# Minibinder variants against a Bradyrhizobium multi-ubiquitin domain-containing protein

The target is a multi-ubiquitin domain-containing protein from Bradyrhizobium.

Target sequence: MSDHQHEVRIHIDQKPLHSPNPTTGADLYDLGQVPEGKVLYKEVVGDQEGQLVRIDSPTIHLTEDEHFHSGDAPEKHYIIIVNTDPVVVDHDVLTFDELVKIAFPVLPTGTDPEFTVSFEHAKSIPHHGDLPQGGSVTVKKHGTIFDVDHTNRS

Starting binder: QPTAEEVFRIYSRRIKAAAGNRKQLARQLLRFATEFVEGGGTEREFRRKLQQILGEITSLSEELKRYLFDFYVDVAQDELEEAAEAAAQ

Predicted structure:
């Protein structure tokens, strides 16, 4: 059954397609049938690589006749370690709040958690230490390690 | 300044001692890769020494060893590229 919603015409890999607007990253990847192991780029005037469309983006606003293409993951990606897990990020400056969200995407309910973040092997100075709330760290291409912990206030 | 061979001897023991603690294991491997390059080690030497250390740890699965090998070789390659770029300045 068709819903009354805003649809826009876009182009993915030179194919015209119709998408709800707004949409999500996951829905856009599915609409374009982006091959496994590839990523989607929004074409930007003056930027031949384009802007990465994240599959986990919760809201994407579209403009009529925007162009997208699929391609290899960007050369400028960084692999960090958060609580022993490798994590791919597309930018090198990570904030305290971003690292907490990466480590704990669903916060415990019924508590008032207090977070701590420590790091090693950062590009920024100091290369290791504790990251205060409101601070940020510039990571290396591979191997900046973050430990993100929390305590529950009783 | 320890040489790559001295770094290998130091971190061979530290990595094995850390095998039961994933956070410490990651940190010791990171320091091994970084200090081995600072000590003048080559990528080929690092691959050989890392394979030797991981092969001696029977408590780690082969899947985990393969992941650790690939990841820390990438770290060493990045460090070598950074050093080469700095020397060309």
């Amino acid at each position: 059954m068709s819903d009354h919603q805003h649809e826009v015409r876009i182009h993915i890999d030179q194919k015209p397609l119709h998408s709800p607007n707004p949409t999500t990253g996951a829905d856009l990847y599915d609409l374009g049938q982006v091959p496994e192991g590839k990523v989607l780029y929004k074409e930007v005037v003056g930027d031949q690589e384009g802007q990465l469309v994240r599959i986990d983006s919760p809201t994407i606003h579209l403009t009529e006749d925007e162009h997208f293409h699929s391609g290899d993951a960007p050369e400028k990606h960084y692999i960090i370690i958060v609580n022993t897990d490798p994590v791919v990020v597309d930018h090198d400056v990570l904030t305290f709040d971003e690292l907490v969200k990466i480590a704990f995407p669903v916060l415990p309910t019924g508590t008032d958690p207090e977070f701590t973040v420590s790091f090693e092997h950062a590009k920024s100075i100091p290369h290791h230490g504790d990251l205060p709330q409101g601070g940020s760290v510039t990571v290396k291409k591979h191997g900046t390690i973050f430990d993100v912990d929390h305590t529950n206030r009783s | 300044q320890p040489t790559a061979e001295e770094v290998f001897r130091i971190y061979s023991r530290r990595i094995k001692a850390a095998a039961g603690n994933r956070k410490q294991l990651a940190r010791q491997l990171l320091r091994f890769a970084t200090e081995f390059v600072e000590g003048g080690g080559t990528e080929r030497e690092f691959r050989r020494k890392l394979q030797q250390i991981l092969g001696e740890i029977t408590s780690l699965s082969e899947e985990l060893k393969r992941y650790l090998f690939d990841f820390y070789v990438d770290v060493a390659q990045d460090e070598l590229e950074e050093a080469a770029e700095a020397a060309a300045q």

Every gain, loss and neutral effect described here, like every structure, is a computational estimate rather than a measurement.

## Helices 2 and 4 against the target's polar residues

The first variant puts Asp78Trp into the starting binder, the initial incumbent. Asp78, on helix 4, hydrogen-bonds to target His142 and rests against it. The variant scores far below the incumbent and is set aside. It has no reliable modelled position, perhaps because a bulky indole cannot replace a small hydrogen-bond acceptor.

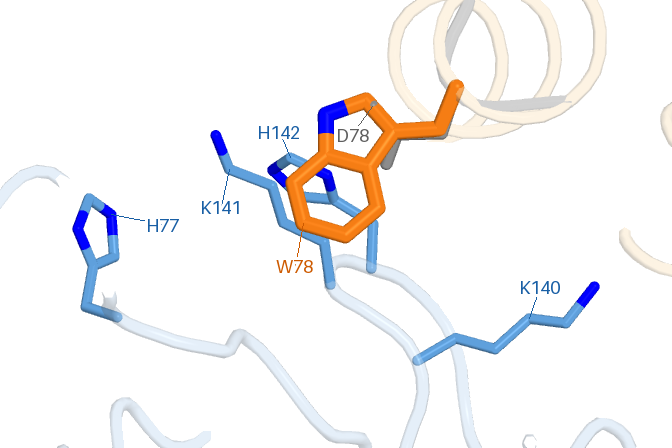
Asp78Trp overlaid on the incumbent's pose near target Lys140, Lys141 and His142, with the old side chain gray, the new one orange and target residues blue. Each close-up shows one of several predicted models, with close polar atoms joined by dashes; the discussion ignores those that don't recur across predictions.

Leu30Gln and Glu79Asp come together. Leu30, on helix 2, touches target Glu120, His121 and Ile145, while Glu79, on helix 4, forms a salt bridge with target Lys140. The pair underperforms in silico. Its placement is uncertain, and either the added polarity or the shorter acid could be responsible.

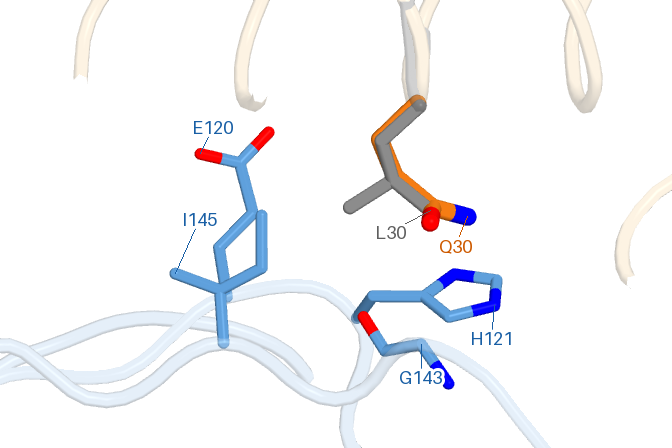
Leu30Gln overlaid near target Glu120, His121 and Ile145.

Tyr67Met replaces a helix 4 ring that lies against target Pro86. The substitution is predicted to be harmless, but brings no advantage and is not kept. Methionine still touches Pro86, and binder Glu79 gains a hydrogen bond to target His121. An aromatic ring seems unnecessary here.

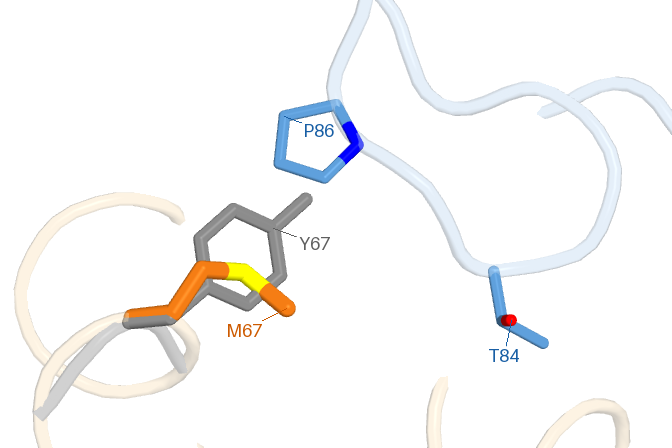
Tyr67Met beside target Thr84 and Pro86.

Glu79Asn changes the binder residue paired with target Lys140. By the score, it is inferior to the incumbent. No dependable complex emerges, but a shorter, neutral amide cannot form the salt bridge, which may explain the decline.

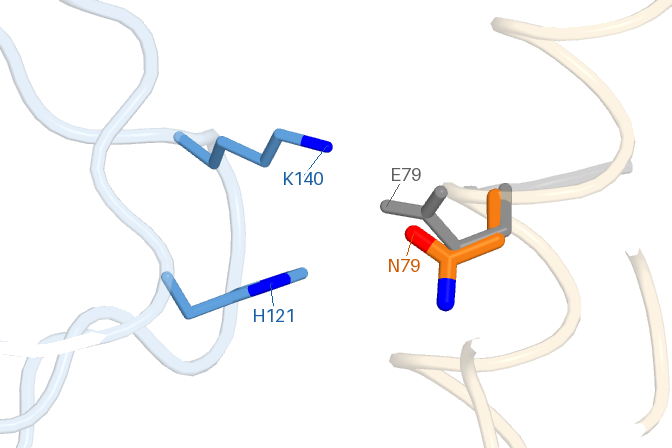
Glu79Asn overlaid near target His121 and Lys140.

Arg27Trp and Arg31Lys both alter helix 2. Each arginine forms a salt bridge with target Glu120, and Arg27 also pairs with target Asp147 and touches Ile145. This variant scores below the incumbent, with its docking unresolved. Losing positive charge opposite two acids is a plausible cause, though neither substitution is tested alone.

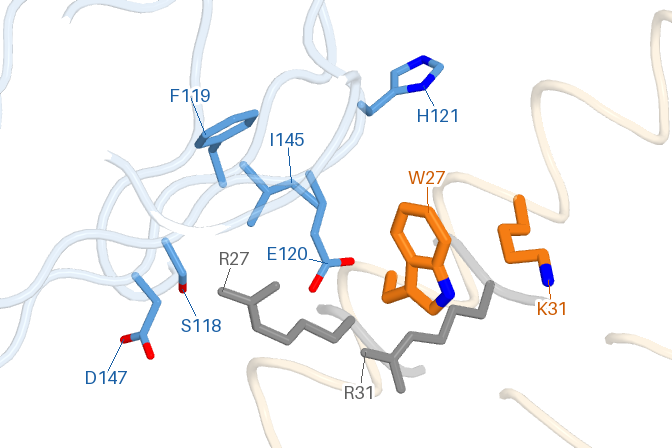
Arg27Trp and Arg31Lys near target Glu120, Ile145 and Asp147.

Asp78Tyr puts a phenol in place of the carboxylate that hydrogen-bonds to target His142. It is predicted to be harmful. The binder cannot be placed with confidence, and the longer, neutral side chain probably fails to reproduce the aspartate's interaction.

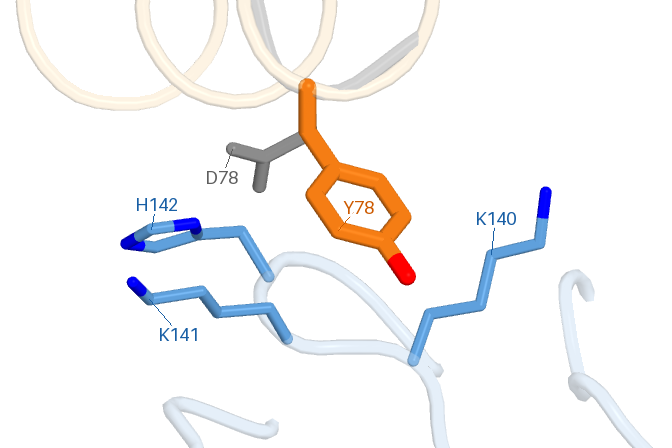
Asp78Tyr overlaid near target Lys140, Lys141 and His142.

## The two helices across the target's strands

Lys23Leu changes a helix 2 residue that touches target Thr84 and Asp147. The variant outperforms the starting binder in silico and becomes the incumbent. Leu23 keeps the Asp147 contact, and binder Phe71 now also meets target His142. The lysine makes no salt bridge in the model, so leucine may supply packing without the cost of partly burying a charge.

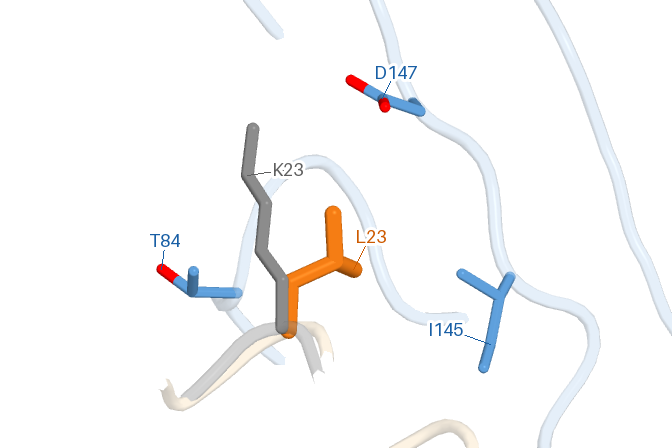
Lys23Leu beside target Thr84, Ile145 and Asp147.

Leu30Tyr is combined with Tyr67His. In the incumbent, Leu30 sits against target Glu120, His121 and Ile145, and Tyr67 against target Glu36 and Pro86. The combination scores far below the incumbent and yields no trustworthy arrangement. Crowding at position 30 is a reasonable guess, but the new histidine may contribute.

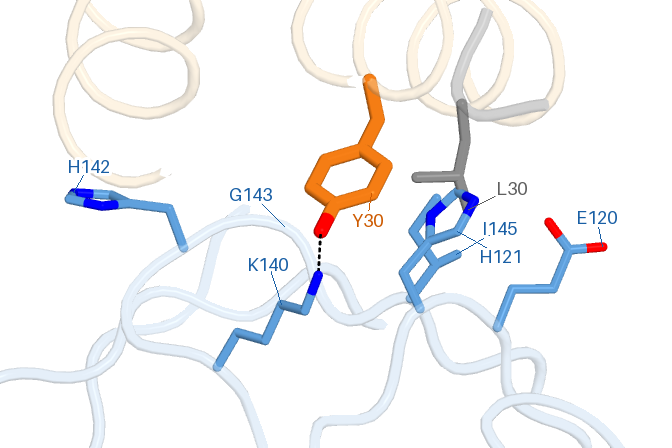
Leu30Tyr among target Glu120, His121, Gly143 and Ile145.

The next variant carries Leu23Ile and Phe71Glu. Leu23 touches target Asp147, while Phe71, on helix 4, covers target Ile79, Ile81, His142 and Gly143. Together they are predicted to be very harmful. The new contacts are unknown, but a charge facing two isoleucines seems a likelier cause than the conservative exchange at position 23.

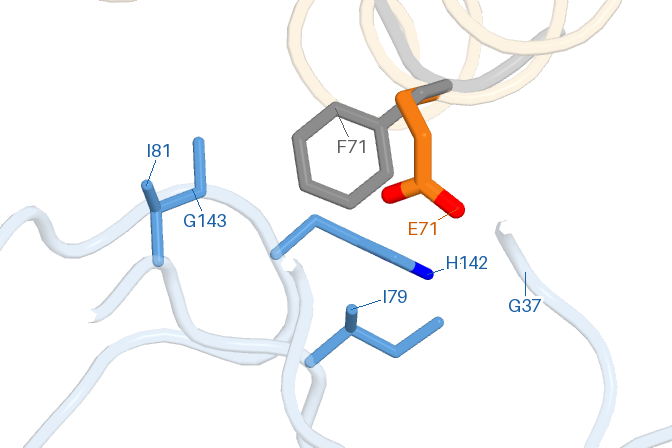
Phe71Glu overlaid near target Ile79, Ile81, His142 and Gly143.

Arg22Asn accompanies Asp78Trp, altering a helix 2 contact with target Thr84 and the hydrogen bonds to target His142, including its backbone. The variant underperforms severely in silico, with no settled binding mode. Asp78Trp alone does similar damage in the starting binder, so it could account for this result.

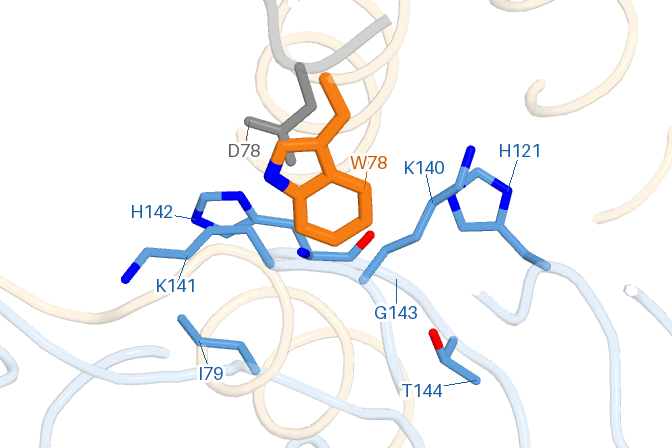
Asp78Trp overlaid near target His121, Lys140, Lys141 and His142.

Ala26Leu and Asp74Leu change one position on each helix. Ala26 only grazes target Ile81 and Ile145, and Asp74 lies against target His142. This variant scores far above the incumbent and replaces it. Leu26 packs against target Ile81 and Thr84, Leu74 retains the His142 contact, and binder Arg27 leaves target Ile145. Filling space beside Ile81 and offering His142 a nonpolar neighbour may both help, but their shares cannot be separated.

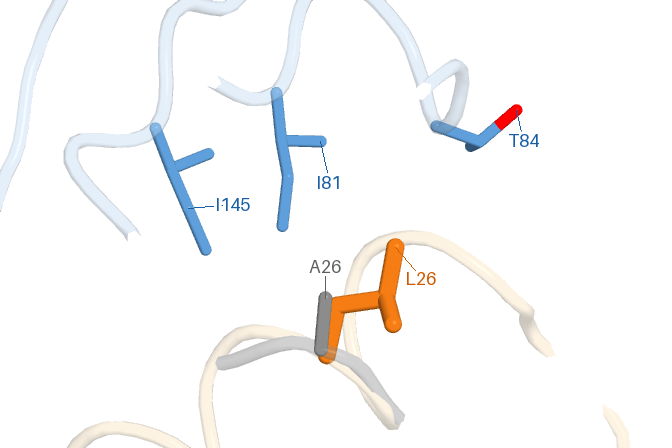
Ala26Leu beside target Ile81, Thr84 and Ile145.

Leu30Ala and Leu74Val shorten two side chains, the first touching target Glu120, His121 and Ile145, the second target His142. The pair is superior by the score and is carried forward. Ala30 touches only His121, and Val74 stays against His142. Binder Thr34 gains a hydrogen bond to target His121, while binder Arg27 gains one to target Ser118 and trades its Glu120 salt bridge for packing. Binder Tyr67 leaves target Pro86. Smaller side chains may let the helices settle differently, though neither substitution can be credited alone.

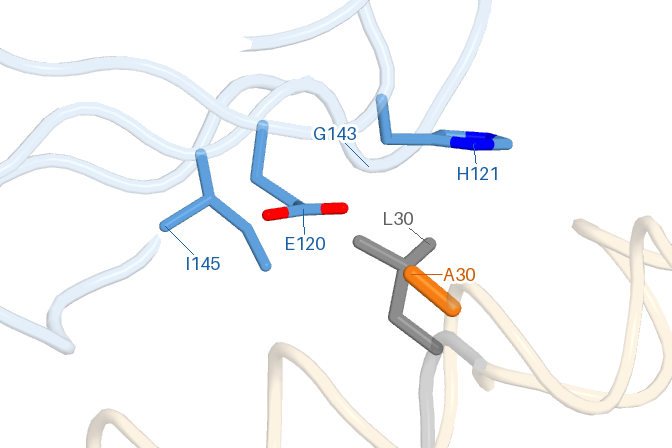
Leu30Ala beside target Glu120, His121 and Ile145.

## Helix 4 and the loop around target His142

Arg27Asn is paired with Asp78Thr. Arg27 now hydrogen-bonds to target Ser118 and leans on Glu120, while Asp78 still bonds to target His142. The result is far inferior by the score. No convincing complex is predicted, and both replacements may be unable to maintain those polar contacts.

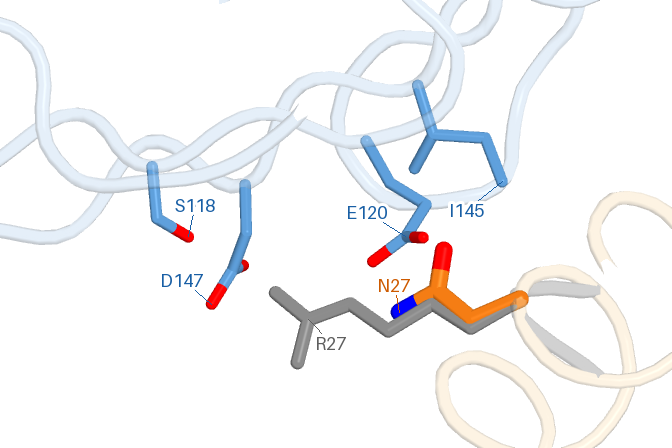
Arg27Asn overlaid near target Ser118, Glu120 and Asp147.

Tyr72Trp and Glu82Asp both lie on helix 4, where Tyr72 just brushes target Ile81 and Ile145, and Glu82 forms a salt bridge with target Lys140. The variant scores about level with the incumbent, which stays. Trp72 reaches Ile81, whereas Asp82 has no lasting contact. Binder Glu79 gains a hydrogen bond to target His121, and binder Asp78 loses its packing against target His142. The gains and losses may cancel, or each may matter little.

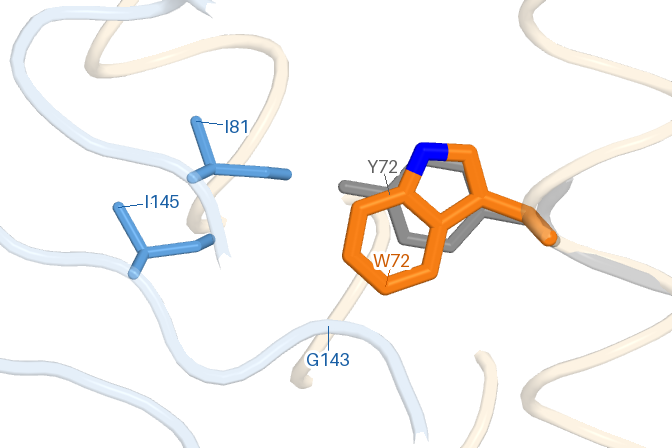
Tyr72Trp beside target Ile81, Gly143 and Ile145.

Gln51Glu changes a helix 3 residue with no persistent target contact, and the accompanying Val74Tyr changes a neighbour of target His142. The pair is predicted to be harmless, and the incumbent is retained. Glu51 likewise makes no stable contact, and Tyr74 still meets His142, suggesting that position 74 accepts a range of sizes.

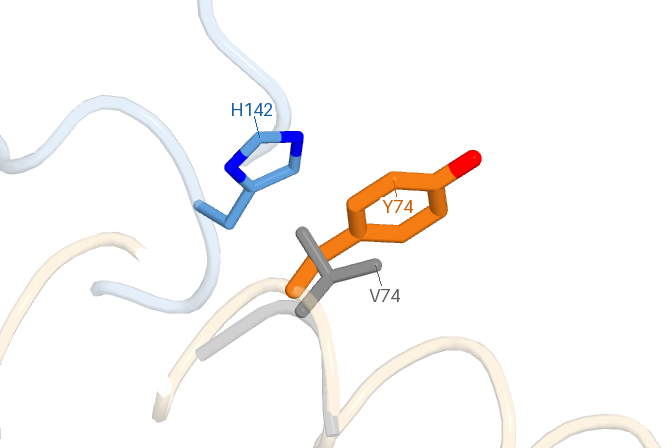
Val74Tyr beside target His142.

Asp78Ser substitutes a small hydroxyl side chain for the acid bonded to target His142. It scores far below the incumbent. Ser78 scarcely reaches target Lys141 and His142, and binder Phe71 loses its His142 contact, although binder Glu79 now touches target His121. Since small and large replacements both fare poorly, aspartate's charge and hydrogen-bond geometry probably matter more than size alone.

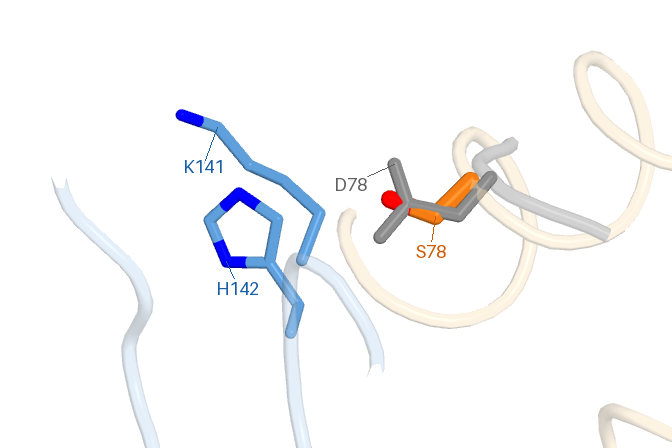
Asp78Ser beside target Lys141 and His142.

Phe71Tyr adds a hydroxyl to the ring covering target Ile79, Ile81, His142 and Gly143. The variant underperforms in silico and is not kept. Tyr71 retains those contacts and hydrogen-bonds to the backbone of Ile79 and Gly143. Binder Arg27 swaps its bond to target Ser118 for a Glu120 salt bridge, binder Tyr67 regains target Pro86, and binder Glu85 pairs with target Arg54, while binder Asp78 loses packing against target His142. These contacts do not readily explain the decline, though burying a hydroxyl may cost more than its bonds repay.

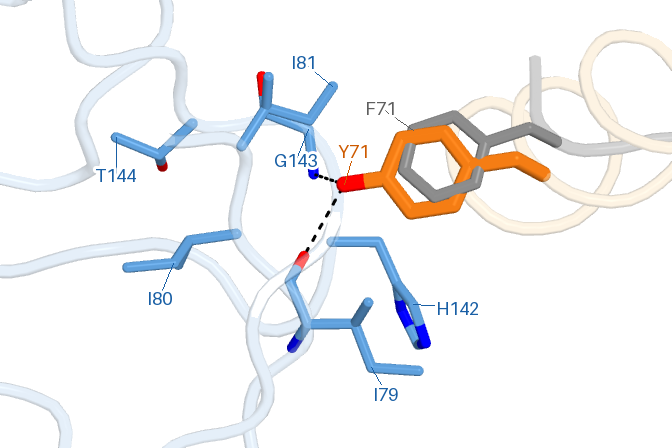
Phe71Tyr among target Ile79, Ile81, His142 and Gly143.

## The whole interface

The best design carries Lys23Leu, Ala26Leu, Leu30Ala and Asp74Val. It scores far above the starting binder, and its interface is predicted with confidence.

Final binder: QPTAEEVFRIYSRRIKAAAGNRLQLLRQLARFATEFVEGGGTEREFRRKLQQILGEITSLSEELKRYLFDFYVVVAQDELEEAAEAAAQ

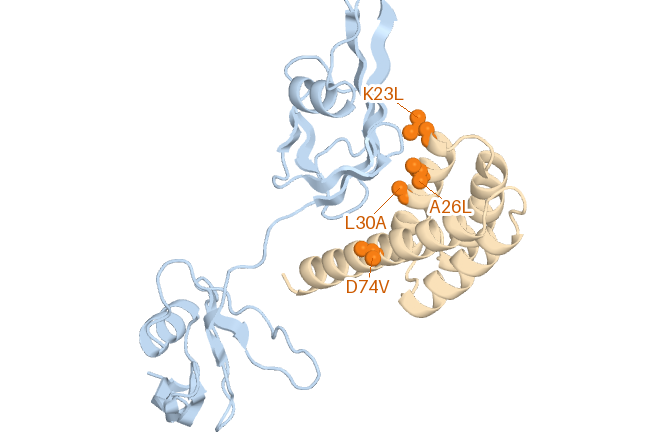
The final complex, with the target pale blue, the binder pale orange and side chains that differ from the start as orange spheres.

On binder helix 4, the predictions favor aspartate at 78 to hydrogen-bond with target His142, and phenylalanine at 71 over target Ile79 and Ile81. They also favor glutamate at 79 opposite target Lys140, and an uncharged side chain such as valine at 74. Positions 67, 72 and 82 appear more tolerant.

On helix 2, the preferred pattern is leucine at 23 and 26, near target Asp147, Ile81 and Thr84, with a small residue at 30 against target His121. Arginines remain at 27 and 31, facing target Ser118 and Glu120. Apart from Leu23, this pattern rests on paired substitutions.

The predictions argue most clearly against replacing binder Asp78. They also disfavor added polarity at 71 and loss of the acid at 79 and, less certainly, a bulky ring at 30 or loss of the arginine at 27.